# Antibody Fv swaps against an HxlR family regulator

The target is an HxlR family transcriptional regulator from Bacillales.

Target sequence: MATFLYQDRTFECPVQLSMNVIMGKWKVLVLWHVLRRPRRYGELKRLIQGISHKVLAETLKSLEEDGFLLRIDFHENPPHVEYQLTDQGRELEPVLLALQQWGMRYKTESLT

Starting Fv (heavy chain HC and light chain LC, each numbered sequentially): VH: EVQLVESGGGLIQPGGSLRLSCAASGLTIRDHRMSWVRQAPGKGLEWVSVILYSGITFYADSVKGRFTISRDNSKNTLYLQMNSLRAEDTAVYYCARLLSPRGSWGQGTLVTVSS VL: DIQMTQSPSSLSASVGDRVTITCQASQDIFFFLNWYQQKPGKAPKLLIYDADILETGVPSRFSGSGSGTDFTFTISSLQPEDIATYYCQQDAVFPWTFGQGTRLEIK

Structure prediction before any mutation:
């Protein structure tokens, strides 16, 4: 199986690359909520139970740097900042939808 | 300013077909999850269909197999193809962006299915 | 599919009254519940999203609360312009569904 390089890391499988890029502890949850609509920081902090301010800020910065989120500062007082998906971020919709649908089936069949 | 303008409604006999259009300005259809919502005269709202960013579609059970949502991104237009129409499909049909700020809705187009 | 049940189906109240409408989901929808206002002859308007977040430009007399399966919509002091039908709507899973609506009239 051929290997390939991405951001100075070696990968053997495209699924391994996908996991490295988007499947951080909190990344998938942030992406899923922003997929539904543009979000302010405080909305995400409330929607994602258990995430710290530090971790949320780091997660948002990482997703922005990787080209999945666009941070829009409206330069208001009090401050108004929103996060939206980029074109690349919206391409993740089928992946995120599949995760949500599988999770719902798993909940129904295994946990109820 | 966002505008959604529905057209294509009218009177049709049961079993007939009709295609609704929704012309958009002030937003790019491809960049949003777009829905059709209908309201029978004197009745409540019923969500009909959505097309997602990716082009994946979902339908209410009452229309599945008979209705098809689509879009033409070059014309910035949303469509609803309605086949095998029934009297219970009589409603005002709205084109809508449900989850966006200020919830963009058109003014609706009336579809009447009657002998 | 998730069924959304509103109570009451209709109500009359006086200007200044506190008005409460409830919405119950047939299964857990967390906080993915929206409230819409539809005035006669008009398209619906989003008032509240995610159960309790007021949309920009919506007067502060409107509020929402709840999570899971039980949700409440409140108008703290009814105004004449609040004559409308109010709908809850879930966006937790497809197909998305609306409640049957609550018609609000002024005495």
């Amino acid at each position: 199986m051929a290997t390939f390089l991405y951001q100075d890391r070696t990968f053997e499988c495209p699924v391994q690359l996908s996991m490295n890029v988007i499947m951080g502890k909190w990344k998938v949850l942030v992406l899923w909520h922003v997929l539904r609509r543009p979000r302010r920081y405080g909305e995400l902090k409330r929607l994602i139970q258990g995430i710290s301010h530090k971790v949320l800020a780091e997660t948002l910065k990482s997703l922005e740097e990787d080209g999945f989120l666009l941070r829009i500062d409206f330069h208001e007082n009090p401050p108004h900042v929103e996060y939206q998906l980029t074109d690349q971020g919206r391409e993740l919709e089928p992946v995120l939808l599949a995760l949500q649908q599988w999770g719902m089936r798993y909940k129904t069949e295994s946990l109820t | 300013e966002v505008q959604l303008v529905e057209s294509g409604g009218g009177l049709i006999q049961p079993g007939g077909s009709l295609r609704l259009s929704c012309a958009a300005s002030g937003l790019t259809i491809r960049d949003h999850r777009m829905s059709w919502v209908r309201q029978a005269p004197g009745k409540g709202l019923e969500w009909v269909s959505v097309i997602l960013y990716s082009g994946i579609t979902f339908y209410a059970d009452s229309v599945k197999g008979r209705f098809t949502i689509s879009r033409d991104n070059s014309k910035n237009t949303l469509y609803l193809q309605m086949n095998s129409l029934r009297a219970e499909d009589t409603a005002v049909y709205y084109c809508a962006r449900l989850l966006s700020p200020r919830g963009s809705w058109g003014q609706g187009t009336l579809v009447t299915v009657s002998s | 599919d998730i069924q959304m049940t509103q109570s009451p189906s209709s109500l009359s109240a006086s200007v200044g009254d506190r008005v409460t409408i409830t919405c119950q989901a047939s299964q857990d929808i967390f906080f993915f519940l929206n409230w819409y206002q539809q005035k006669p002859g008009k398209a619906p308007k989003l008032l509240i999203y995610d159960a309790d977040i007021l949309e920009t430009g919506v007067p502060s007399r409107f509020s929402g609360s709840g999570s899971g399966t039980d949700f409440t919509f409140t108008i703290s002091s009814l105004q004449p312009e609040d004559i409308a039908t109010y709908y809850c709507q879930q966006d937790a899973v497809f197909p998305w569904t609306f409640g049957q609506g609550t018609r609000l009239e002024i005495k």

None of these binders has been made or assayed; all structures and binding effects are predictions.

## HC R33W + P101D

Per the model, HC R33W + P101D moves binding upward from the starting design, and this mutant becomes the baseline. In CDR-H1, HC Arg33 lies against target Leu35 and forms a salt bridge with Glu93. Tryptophan keeps the Leu35 contact and hydrogen-bonds to Glu93, plausibly suiting a patch that is part greasy, part polar. HC 101, in CDR-H3, has no lasting contact either way, though its contribution cannot be excluded.

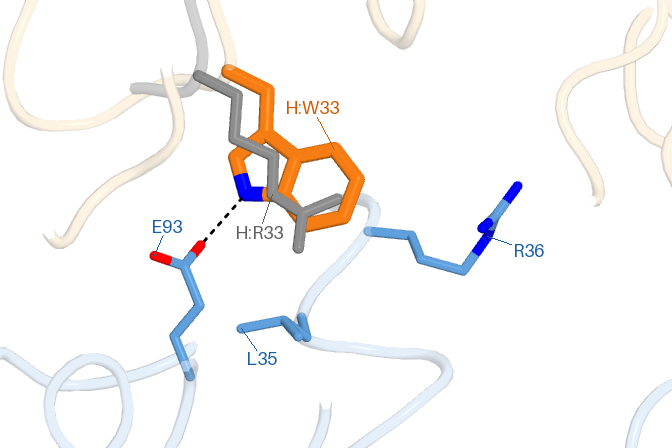
HC R33W beside target Leu35, Arg36 and Glu93, with the old side chain gray, the new one orange and target residues blue. These views use one predicted model apiece and draw its polar contacts as dashes; the text counts only contacts that most of the models share.

## LC Y49E + A92K

The LC Y49E + A92K mutant is predicted to engage the target less strongly than the baseline. Framework LC Tyr49 rests against target Arg37 and hydrogen-bonds to Glu43; glutamate only grazes Arg37. LC Lys92, in CDR-L3, brings positive charge near target Arg36. Either swap may be electrostatically unwelcome.

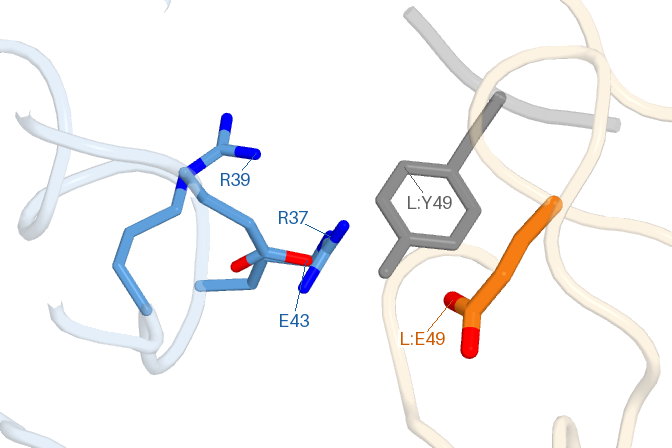
LC Y49E with target Arg37, Arg39 and Glu43.

## HC Y53R + F58L, LC F30L + D50S

With HC Y53R + F58L and LC F30L + D50S, the modelled complex seems far more loosely bound. In CDR-H2, HC Arg53 pairs with target Glu93 but sits near the like charge of Arg90, whose salt bridge to HC Asp31 disappears. In CDR-L2, LC Ser50 gives up aspartate's bridge to target Arg39. These look costlier than shrinking the two peripheral phenylalanines.

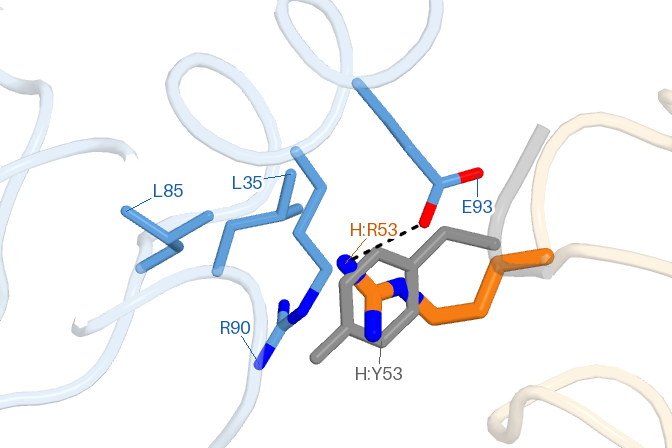
HC Y53R with target Leu35, Leu85, Arg90 and Glu93.

## HC L52M, LC D52F

Computed binding after HC L52M and LC D52F moves neither up nor down, so the baseline stays. HC Met52 keeps leucine's contact with target Glu93 and also reaches Leu97. LC Phe52 leans on target Arg46 in place of a salt bridge. The effects may be small or may cancel.

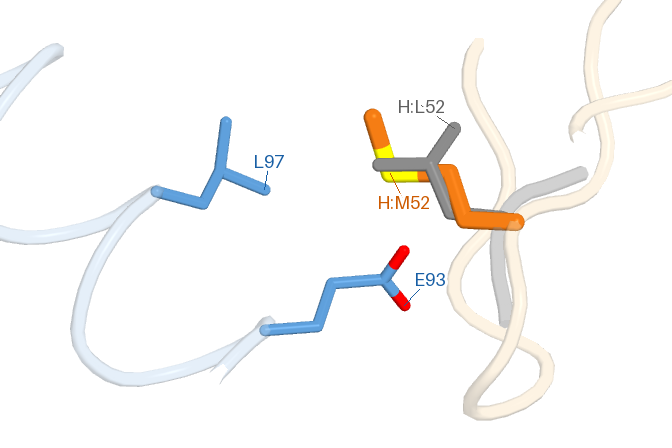
HC L52M with target Glu93 and Leu97.

## LC D28N + Y49H

The LC D28N + Y49H mutant is expected to engage the target about as strongly as the baseline and is not kept. LC His49 loses target Glu43 but stays against Arg37, adding a hydrogen bond that may compensate. LC 28, in CDR-L1, only brushes target Lys107 in either form.

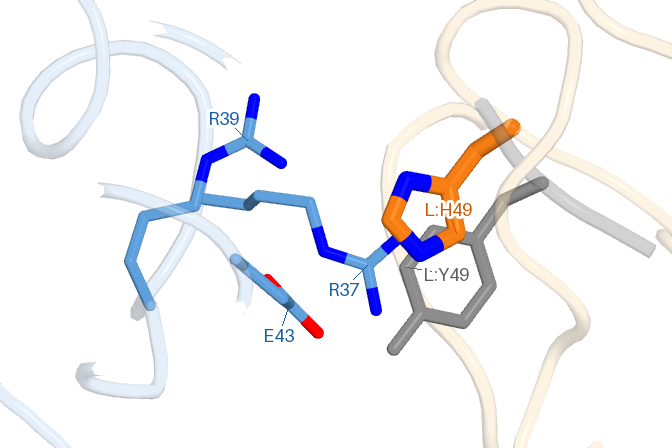
LC Y49H with target Arg37, Arg39 and Glu43.

## LC F31L + Y49N

With LC F31L + Y49N, the predicted complex seems about as tightly bound, leaving the baseline unchanged. LC Leu31 recedes from target Leu47, and LC Asn49 merely skims Arg37 and Arg39, while LC Phe30 picks up target Gln49. Neither replaced ring appears essential.

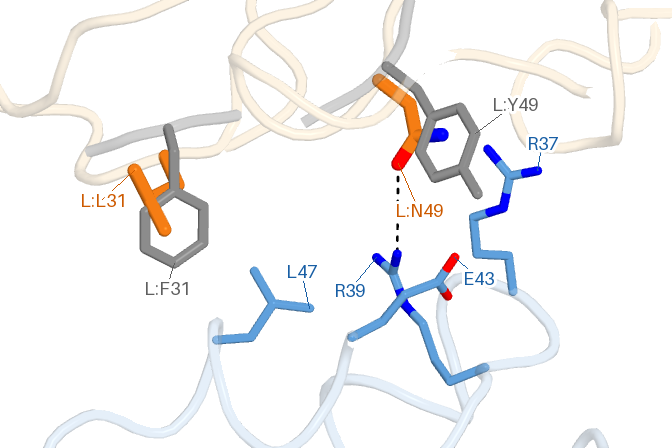
LC Y49N + F31L with target Arg37, Arg39, Glu43 and Leu47.

## HC S54T + L99Q + D101P, LC A92L

Per the model, HC S54T + L99Q + D101P with LC A92L moves binding upward, giving a new baseline. HC Thr54 keeps serine's hydrogen bonds to target Glu93 and shifts its packing there from Pro94. HC Gln99 replaces a nonpolar contact at target Arg36 with a hydrogen bond to its backbone. The restored HC Pro101 meets target Pro38, and LC Leu92 reaches Met104, which alanine did not. LC Asp91 also gains a bridge to target Arg37. No single swap can take the credit.

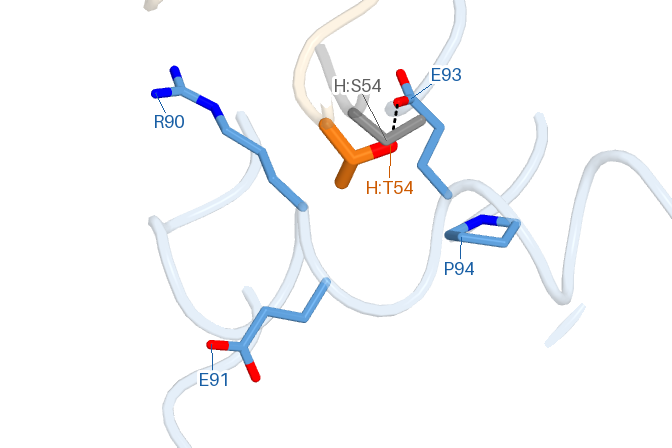
HC S54T with target Arg90, Glu91, Glu93 and Pro94.

## HC I56G, LC D91W

The HC I56G, LC D91W mutant is computed to engage the target less strongly than the baseline. HC Gly56 has no side chain to cover target Pro94. LC Trp91 lies against target Arg36 and Arg37 but forfeits aspartate's salt bridges to them, suggesting that bulk is a poor substitute for charge here.

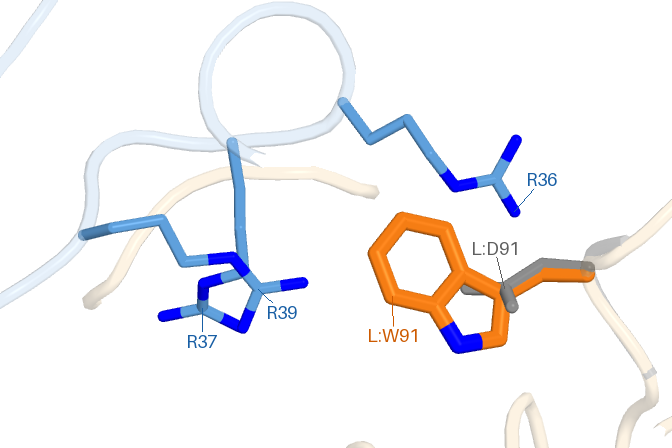
LC D91W with target Arg36, Arg37 and Arg39.

## HC S100G, LC F31V

With HC S100G and LC F31V, the modelled complex seems more tightly bound, and both swaps enter the baseline. HC Ser100 only brushes target Arg37, whereas glycine hydrogen-bonds to it through the backbone, perhaps by letting CDR-H3 flex. LC Val31 grazes target Leu47, which phenylalanine no longer reached, and LC Asp50 gains a bridge to Arg37.

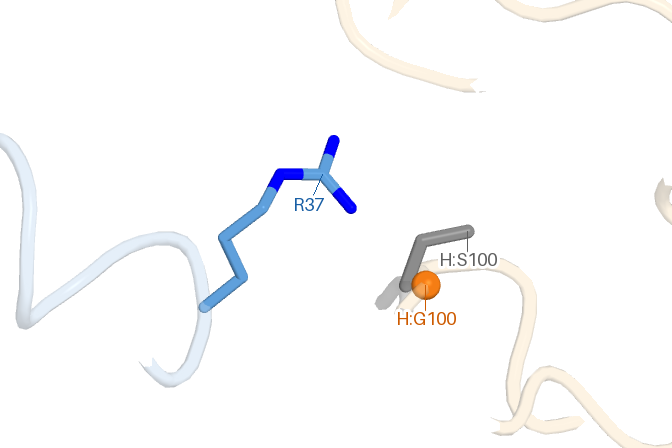
HC S100G with target Arg37.

## HC R30K + G100S

Predicted binding after HC R30K + G100S moves neither up nor down, and the baseline stands. HC Lys30 loses arginine's bridge to target Asp87 but also its repulsive approach to Arg90. HC Ser100 gives up the backbone bond to target Arg37, so glycine alone may not explain the preceding gain.

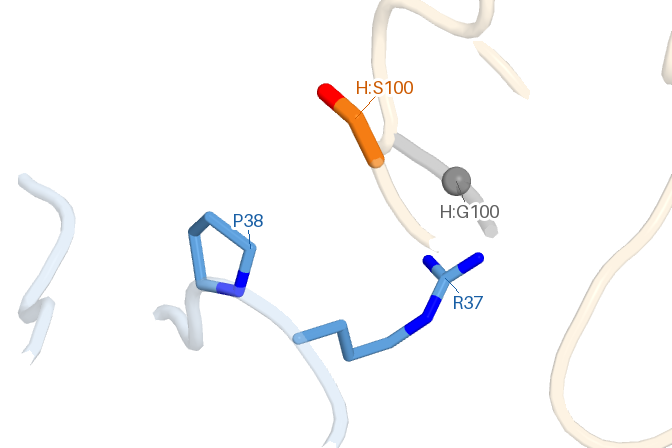
HC G100S with target Arg37 and Pro38.

## HC Y53R + I56T, LC F32Y + D50M

The HC Y53R + I56T, LC F32Y + D50M mutant is predicted to engage the target far less strongly, and the Fv shifts position. HC Arg53 bonds to the backbone of target Val34 and Leu35 but abandons tyrosine's contact with Arg90. HC Thr56 leaves target Pro94, and LC Tyr32 trades target His33 for a hydrogen bond to Trp32. Uncharged LC Met50 meets target Leu47 instead of bridging Arg37 and Arg39. The new contacts apparently cannot repay these losses.

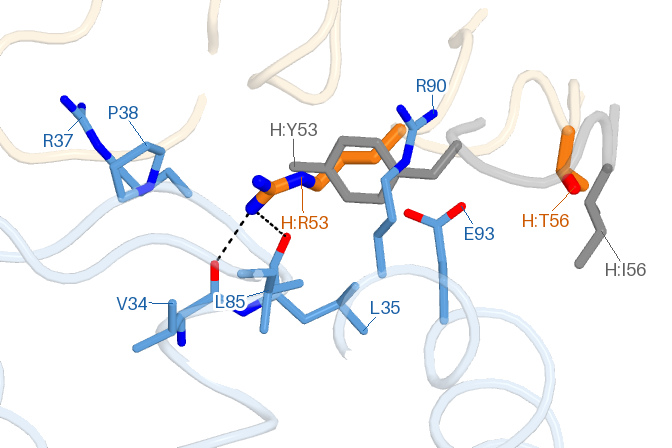
HC Y53R + I56T with target Val34, Leu35, Arg37, Pro38, Leu85, Arg90 and Glu93.

## HC F58Y, LC Y49G

With HC F58Y and LC Y49G, the computed complex seems more loosely bound. The added hydroxyl of HC Tyr58 hydrogen-bonds to target Gln101, but LC Gly49 loses Arg37 entirely. Bridges from HC Arg30 and Arg102 to target Asp87 and Glu82 also vanish. Since asparagine was tolerated, LC 49 may need a side chain without needing a ring.

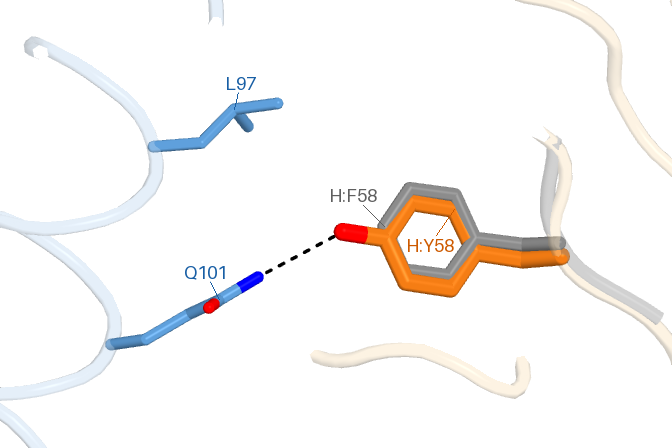
HC F58Y with target Leu97 and Gln101.

## HC R97F + G100V, LC F32P + D50N

Per the model, HC R97F + G100V with LC F32P + D50N moves binding sharply downward. HC Phe97 loses a marginal contact with target Pro38, and HC Val100 loses the backbone bond to Arg37. LC Pro32 cannot cover target His33 and Arg36 as phenylalanine does. LC Asn50 resembles aspartate in shape but forms no bridges to target Arg37 and Arg39, pointing to charge as the useful feature.

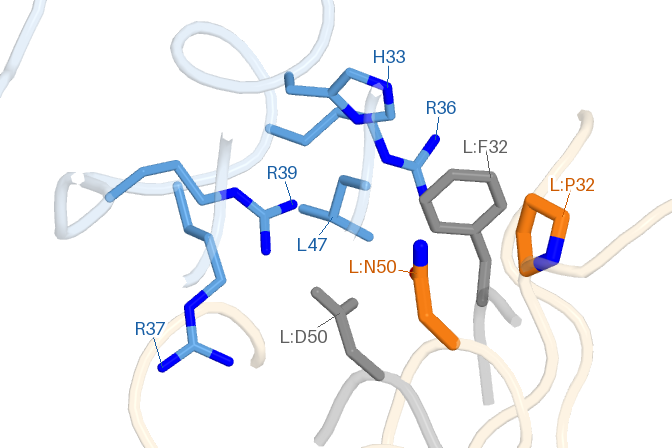
LC D50N + F32P with target His33, Arg36, Arg37, Arg39 and Leu47.

## LC F32E + D50R

The LC F32E + D50R mutant is expected to engage the target far less strongly than the baseline. LC Glu32 bridges to target Arg36 but loses His33. LC Arg50 lies against target His33 and Leu47, with no bridges to Arg37 and Arg39, which presumably repel it. The Fv shifts, and HC Gln99 and Gly100 lose their hydrogen bonds.

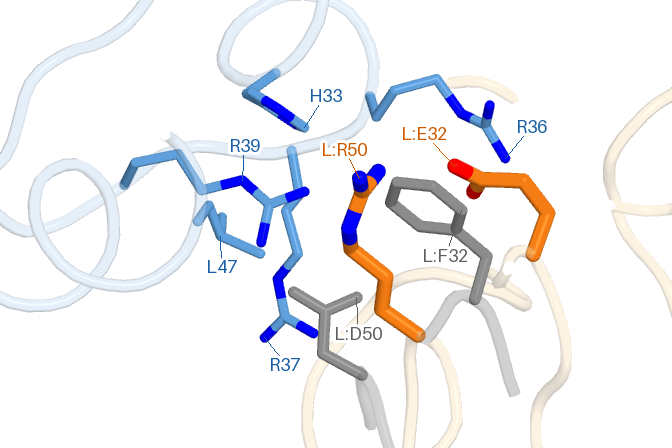
LC D50R + F32E with target His33, Arg36, Arg37, Arg39 and Leu47.

## HC R102Y, LC I53Q + D91S + L92F

With HC R102Y and LC I53Q + D91S + L92F, the modelled complex seems far more loosely bound. HC Tyr102 drops the salt bridge to target Glu82, and LC Gln53 leaves Glu43. LC Ser91 keeps a backbone bond to target Arg36 but loses the bridges to Arg36 and Arg37. LC Phe92 trades target Trp32 for Met104 and adds a backbone bond to Arg36. The lost charge pairs are a likely cause.

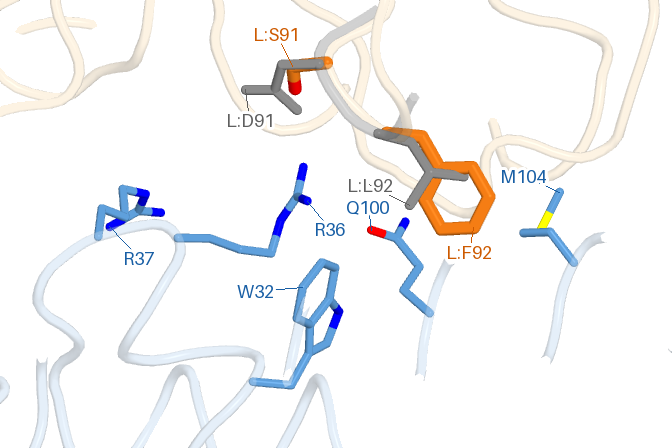
LC L92F + D91S with target Trp32, Arg36, Arg37, Gln100 and Met104.

## The resulting design

The best design carries HC R33W + S54T + L99Q + S100G and LC F31V + A92L. It is predicted to bind far better than the start, with a confidently modelled interface.

Final sequence: VH: EVQLVESGGGLIQPGGSLRLSCAASGLTIRDHWMSWVRQAPGKGLEWVSVILYTGITFYADSVKGRFTISRDNSKNTLYLQMNSLRAEDTAVYYCARLQGPRGSWGQGTLVTVSS VL: DIQMTQSPSSLSASVGDRVTITCQASQDIFVFLNWYQQKPGKAPKLLIYDADILETGVPSRFSGSGSGTDFTFTISSLQPEDIATYYCQQDLVFPWTFGQGTRLEIK

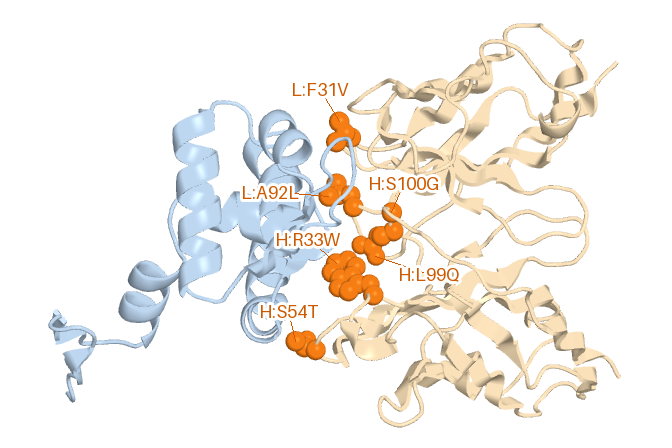
The final complex, with the target pale blue, the binder pale orange and side chains that differ from the start as orange spheres.

## What this target wants

The predictions favor acidic side chains at LC 50 and 91, facing the target's Arg36, Arg37 and Arg39, with LC Phe32 covering His33 and Arg36. Every mutant that removes either aspartate fares worse, though always alongside other swaps. Hydrogen bonds from HC Gln99 and Gly100 and nonpolar contacts from HC Pro101 and LC Leu92 complete this side.

Around target Leu35, Arg90, Glu93 and Pro94, the models favor aromatics that can hydrogen-bond at HC 33 and 53, a small hydroxyl side chain at HC 54 and a hydrophobic one at HC 56. HC Asp31 and Arg102 add salt bridges to target Arg90 and Glu82.

LC 31 and both chains' position 52 appear more forgiving. The predictions argue against arginine at HC 53, neutral or positive residues at LC 50, neutral ones at LC 91, losing the ring at LC 32, and glycine or glutamate at LC 49.